Student: The target is a DUF5615 domain-containing protein from Hymenobacter: MMKALCDVHLSMRLVKFLAANGVEALHANSLPHKSESTDAELSAYADQHNCVVFTKDEDFRTSYLLRRVPRKLIHIRVTNGLRDNDLVALIGRHLAELKQLDSCESFYLEINAEQLTVIMAS

The starting nanobody, numbered sequentially along its chain, is: QVQLQESGGGLVQAGGSLRLSCAGSGRLSNFYSLAWFRQAPGKEREFVSSIKTTFPFLVYRDSVKGRFTIARDNAANAVYLQMNSLKPEDTAVYYCAARDEGSDYYYWGQGTQVTVSS

Modelled complex:
């Protein structure tokens, strides 16, 4: 079963949507430091529990590209204010592909309104 | 049957660029996904990049991301692979491939040779 850890900047609407669709989803507020969890704490938790990190934060992209941490990263790059409902719909449209990506040991997925781009470990 | 034909291969020095093109005998947008694979001498054919036709869902193997870009042009009925910062290890025959939704099988092109000299 796919596991997800959603960054504090993502809404509970996304967490609830993932949970309703067979993903074990957590929001960062459920971790010990809640909304004050650092990127390193989120990444460490995610890699320890084999979670895919969902984030809007560019610092996670940089960490993945340099160090492969967290191992599984979905980076939402919002331009022009992609609304929560639009994000949820986009993720729902591609959820089967996201679950298939979870079988990889490591990946980076970038999501925006125009395209999805995946880097897969070779 | 659908026929795919690659073009744009050739000899280039390391650090150089090439643009591969793939044309189809039928509408490429009717396929579920379009892809590029490559095969070096004595090696198995390997995935390079793919794109879905209904929504741009792009996939790259790690070793080519940031150097290679896949793109579609529906008006030209073509898929492209822009290859920058080429390395000798990119030397291979490059194949265009297409797949219908739910299918395990690709339709394959004839291939185009890319040779990167050091």
């Amino acid at each position: 079963m796919m596991k997800a850890l959603c960054d504090v900047h993502l809404s509970m609407r996304l967490v609830k949507f993932l949970a309703a669709n067979g993903v074990e989803a957590l929001h960062a507020n459920s971790l010990p430091h809640k909304s004050e969890s650092t990127d390193a704490e989120l990444s460490a938790y995610a890699d320890q529990h084999n979670c895919v990190v969902f984030t809007k934060d560019e610092d996670f992209r940089t960490s993945y590209l340099l160090r492969r941490v967290p191992r599984k990263l979905i980076h939402i790059r919002v331009t022009n204010g992609l609304r929560d409902n639009d994000l949820v719909a986009l993720i729902g449209r591609h959820l089967a592909e996201l679950k298939q990506l979870d079988s990889c040991e490591s990946f980076y997925l970038e999501i925006n309104a125009e395209q999805l781009t995946v880097i897969m470990a070779s | 049957q659908v026929q795919l034909q690659e073009s744009g291969g050739g000899l280039v020095q390391a650090g150089g660029s090439l643009r591969l093109s793939c044309a189809g005998s039928g509408r490429l947008s009717n396929f579920y996904s379009l892809a590029w694979f490559r095969q070096a001498p004595g090696k198995e054919r390997e995935f390079v990049s793919s794109i879905k036709t209904t929504f741009p869902f792009l996939v790259y193997r790690d070793s080519v991301k940031g150097r290679f870009t896949i793109a579609r042009d529906n008006a030209a009925n073509a898929v492209y692979l822009q290859m920058n910062s080429l390395k000798p290890e990119d030397t291979a025959v490059y194949y265009c491939a297409a797949r219908d939704e739910g299918s395990d099988y690709y339709y394959w092109g004839q291939g185009t040779q890319v040779t990167v000299s050091s």

Tutor: All structures and binding changes here are computed predictions, not laboratory measurements.

Student: What does T54S + D104K do to the nanobody?

Tutor: Predicted binding is improved, and this variant becomes the working design. Neither position 54 in CDR2 nor 104 in CDR3 touches the target consistently, before or after. The contacts don't explain the gain, and neither replacement can be credited alone.

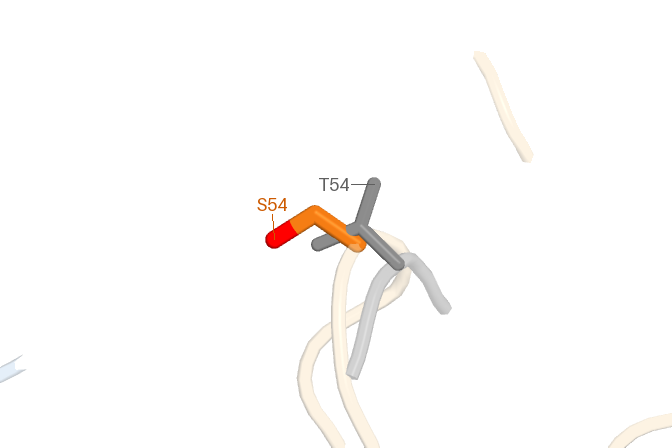
Close-up of T54S, with no target residue near enough to draw; close-ups show old side chains in gray, new ones in orange and target residues in blue. Only one of the repeated predictions is pictured each time, with dashes for its possible hydrogen bonds; the discussion ignores those that don't recur across predictions.

Student: What about F57Q, in CDR2?

Tutor: It is predicted to weaken binding sharply. F57 lies against the target's helical H94 and E97 and its strand residues L116 and V118. With glutamine, the nanobody has no reliable placement. A polar amide is probably a poor cover for those greasy strand side chains.

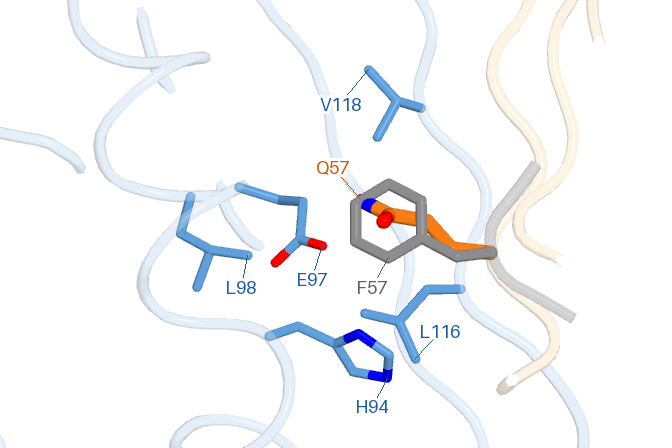
F57Q laid onto the earlier design's pose, with target H94, E97, L116 and V118.

Student: And F57I?

Tutor: Predicted binding is essentially unchanged, so the working design keeps F57. Isoleucine still touches target E97 and L116, but not H94 or V118. The binder's K52 loses its hydrogen bond to target H94, and its F55 trades target L90 for E114. Nonpolar bulk seems to suffice at 57, even without a ring.

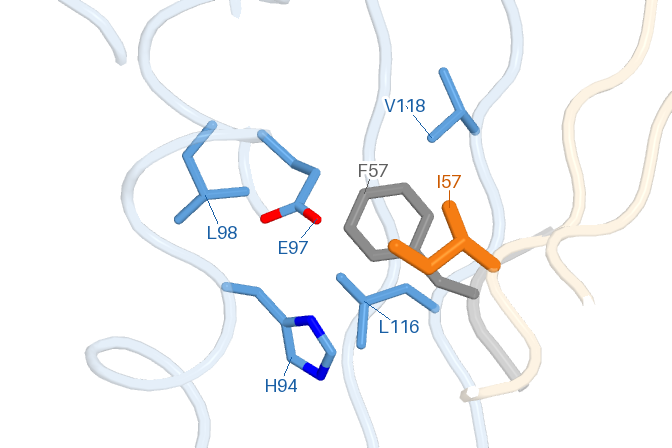
F57I beside target H94, E97, L116 and V118.

Student: How does F55L + L58I fare, both in CDR2?

Tutor: The modelled interface deteriorates badly, leaving no dependable binding arrangement. In the working design, F55 nestles among target L90, R93, H94, Q115 and L116. The binder's L58 rests against target Q115 and makes backbone hydrogen bonds with L116 and V118. Losing the ring or branching the side chain closer to that backbone could each matter, but this variant can't separate them.

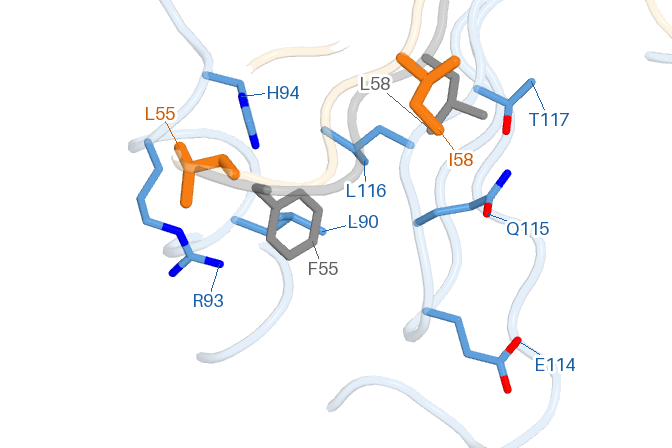
F55L + L58I with target L90, R93, H94, Q115 and L116.

Student: What happens with F57K?

Tutor: Predicted binding is greatly reduced, and the complex has no trustworthy geometry. Lysine might seem a partner for target E97, but the binder's K52 already forms that salt bridge. The phenylalanine also covers target L116 and V118, where burying a charge is probably costly.

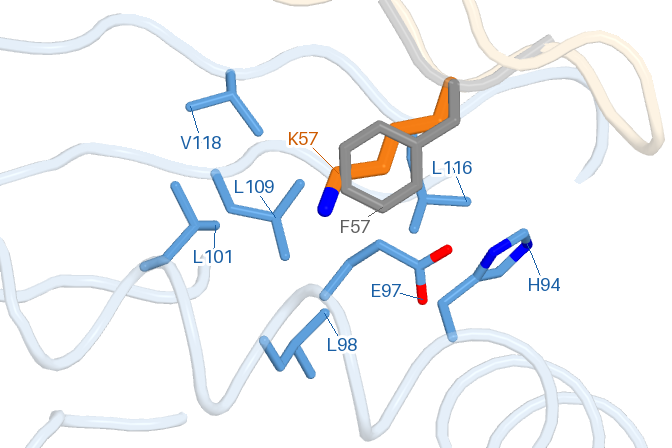
F57K laid onto the earlier design's pose, near target H94, E97, L116 and V118.

Student: And F55W + F57Y?

Tutor: The modelled interaction gets weaker. W55 keeps target R93 and H94 and adds a hydrogen bond to H94, but gives up L90, Q115 and L116. Y57 retains target E97, L116 and V118 while losing H94. The lost packing may outweigh the new bond, though neither replacement can be blamed alone.

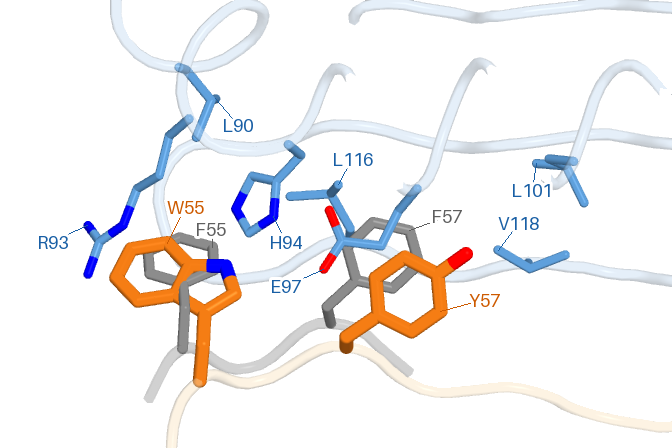
F55W + F57Y among target L90, R93, H94, E97, L116 and V118.

Student: What does K52R do, in CDR2?

Tutor: It is predicted to weaken binding. Lysine forms a salt bridge with target E97 and both touches and hydrogen-bonds to H94. Arginine keeps only the salt bridge. Positive charge alone is apparently not enough, and the smaller lysine tip may fit better between the two helix residues.

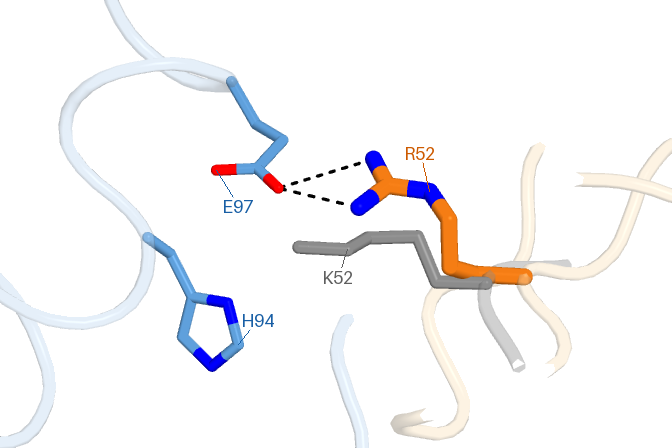
K52R beside target H94 and E97.

Student: How about P56D, in the same loop?

Tutor: Predicted binding falls steeply, with no credible docking left. P56 leans on target Q115 and shares a backbone hydrogen bond with L116. Proline's rigidity may hold the loop in shape for that bond. Aspartate removes the constraint and brings a negative charge near target E114, which could also hurt.

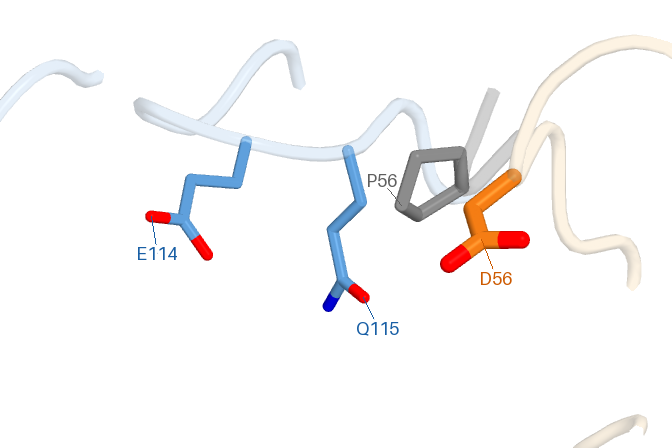
P56D near target E114 and Q115.

Student: And L58S?

Tutor: The modelled interaction gets much weaker, and the nanobody's position becomes uncertain. Serine could in principle make the same backbone bonds to target L116 and V118, but it offers little surface to Q115. That suggests side-chain bulk helps support the backbone pairing.

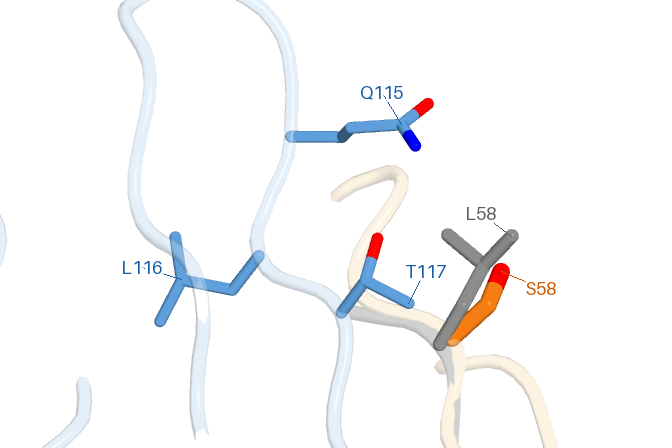
L58S laid onto the earlier design's pose, with target Q115, L116 and T117.

Student: What comes of Y32E + K52Y, across CDR1 and CDR2?

Tutor: Predicted binding is severely reduced, and no convincing complex emerges. In the working design, Y32 hydrogen-bonds to target E97, while K52 engages both E97 and H94. The pair removes a positive partner for E97 and puts a negative charge nearby. That is a plausible cause, though each replacement's share is unknown.

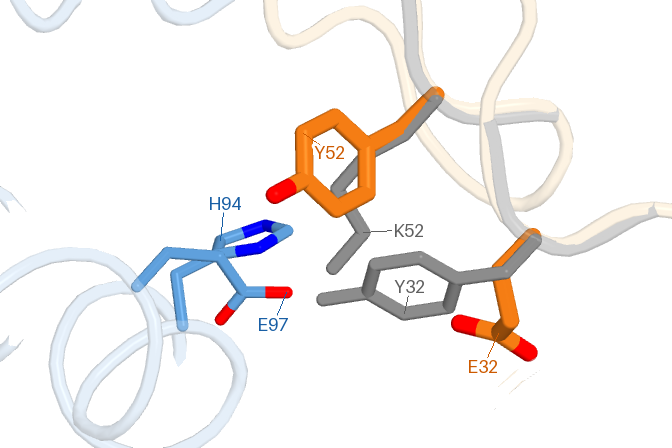
Y32E + K52Y laid onto the earlier design's pose, beside target H94 and E97.

Student: What about L58F?

Tutor: The modelled interface improves, and F58 joins S54 and K104 in the working design. Like leucine, it touches target Q115 and makes backbone bonds with L116 and V118. Since the partners are identical, the contacts alone don't explain the gain. A broad ring may cover Q115 better or favor an extended backbone.

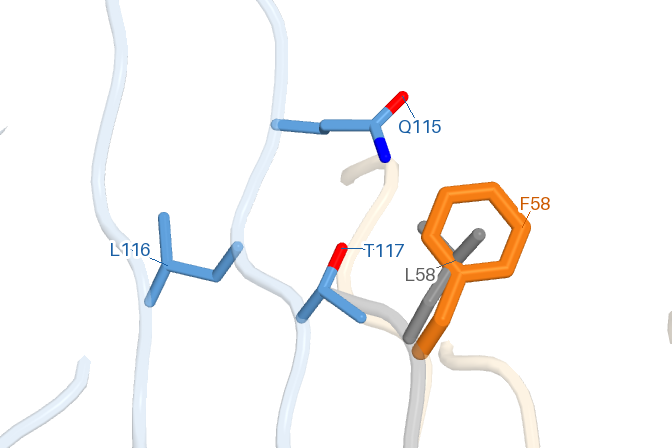
L58F against target Q115, L116 and T117.

Student: And F55G?

Tutor: This is predicted to weaken binding drastically, with no well-defined placement remaining. F55 spans L90, R93 and H94 on the target's helix and Q115 and L116 on its strand. Glycine has no side chain to fill that space and may also loosen the loop.

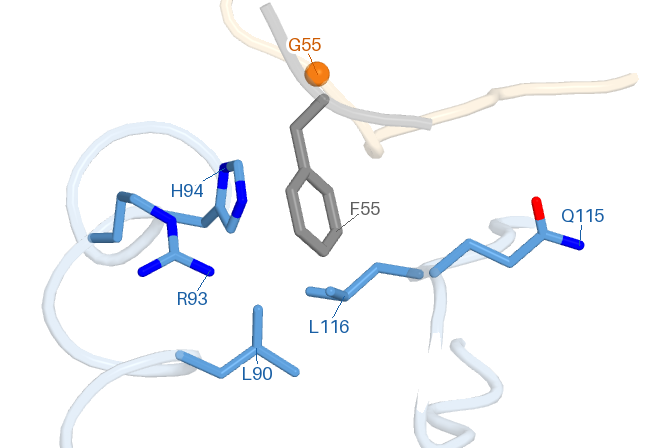
F55G with target L90, R93, H94, Q115 and L116.

Student: How does F55L + F58M turn out?

Tutor: The modelled interaction becomes far weaker, and the docking is again unreliable. The variant removes both the ring between the target's helix and strand and the ring over its Q115. F55L appears in both this pair and the earlier one, which makes it a suspect, but it is never tested alone.

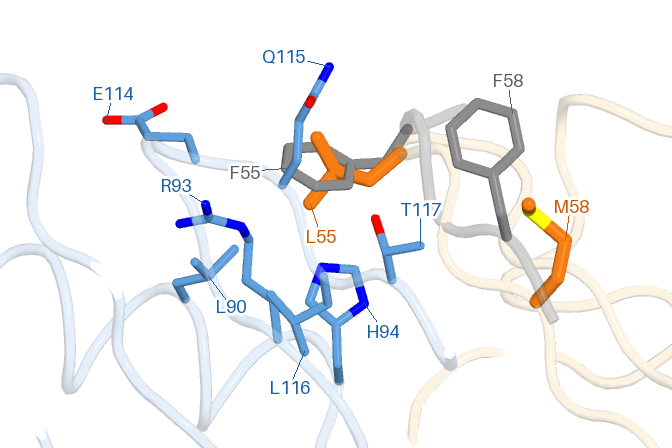
F55L + F58M near target L90, R93, H94, Q115 and L116.

Student: What does F55V do?

Tutor: Predicted binding is reduced by a wide margin. Valine keeps no lasting contact with the helix or strand that phenylalanine touches. Elsewhere, the binder's K52 loses its hydrogen bond to target H94, and framework F47 parts from target M120. Being hydrophobic seems insufficient here when the side chain is so short.

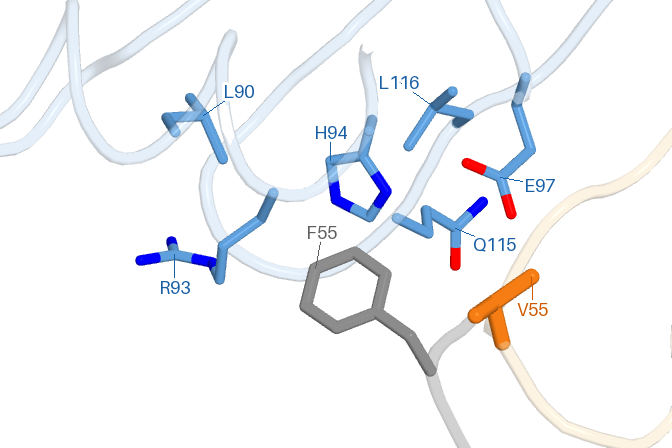
F55V with target L90, R93, H94, Q115 and L116.

Student: And F55Y?

Tutor: It is predicted to strengthen binding, so Y55 enters the working design. Tyrosine keeps target L90, R93, H94 and L116, drops Q115 and shows no new hydrogen bond. The contacts leave the gain unexplained, but a six-membered aromatic ring seems to suit this site.

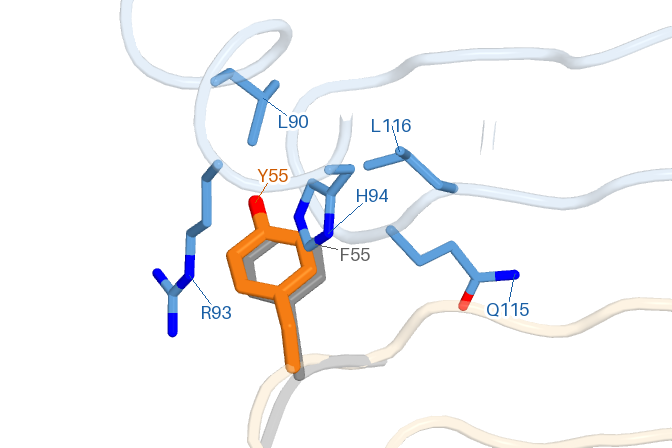
F55Y among target L90, R93, H94, Q115 and L116.

Student: What about F57H?

Tutor: The modelled interface deteriorates markedly, and the nanobody has no settled position. Histidine is aromatic but more polar than the phenylalanine that covers target H94, E97, L116 and V118. Together with the glutamine, lysine and isoleucine results, this suggests that hydrophobicity matters more than a ring at 57.

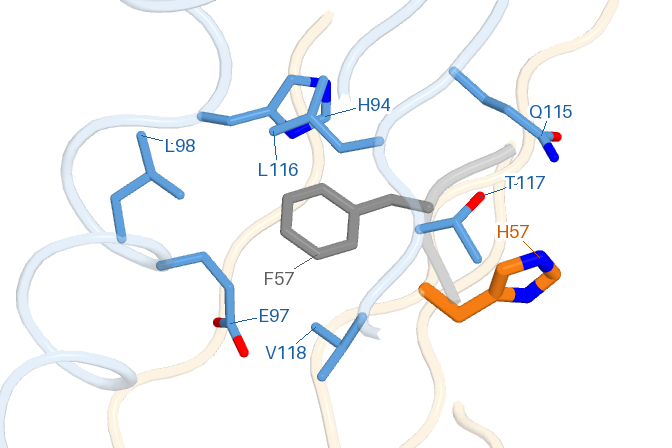
F57H near target H94, E97, L116 and V118.

Student: Which design comes out best overall?

Tutor: The one carrying T54S + F55Y + L58F + D104K. Its predicted binding is greatly improved over the start, and its interface is modelled with confidence. Its sequence is: QVQLQESGGGLVQAGGSLRLSCAGSGRLSNFYSLAWFRQAPGKEREFVSSIKTSYPFFVYRDSVKGRFTIARDNAANAVYLQMNSLKPEDTAVYYCAARDEGSKYYYWGQGTQVTVSS

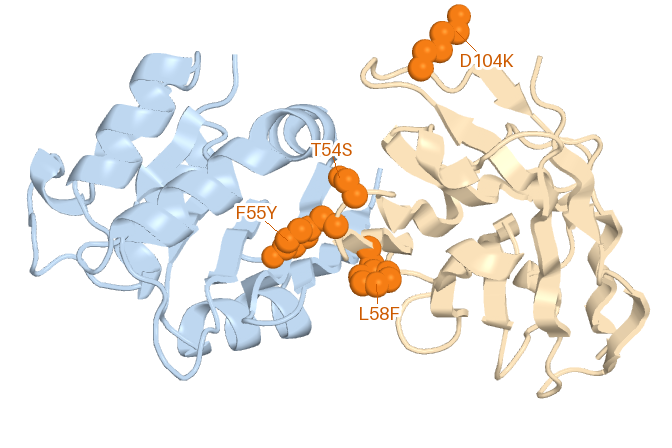
The whole final complex, with the target pale blue, the binder pale orange and the side chains that differ from the start as orange spheres.

Student: So what does this target want from a binder?

Tutor: The predictions favor a binder that pairs with its strand and grips the neighboring helix, here mainly through CDR2 and the adjoining framework. The binder's P56, F58, Y60 and D62 make backbone hydrogen bonds along target L116, V118 and M120. D62 also forms a salt bridge with target R68, and F47, V59 and K65 add packing, though these positions and Y60 are never varied.

On the binder, the predictions favor tyrosine or phenylalanine at 55, between helix and strand, and proline at 56. Position 57 suits a nonpolar side chain, phenylalanine or isoleucine, while 58 suits a bulky hydrophobic one, with phenylalanine ahead of leucine. Lysine at 52 engages both target H94 and E97, with the binder's Y32 also bonding to E97.

They disfavor small side chains at 55 or 58, polar or charged ones at 57, aspartate at 56, arginine at 52, and changing E97's two partners, Y32 and K52, to glutamate and tyrosine together.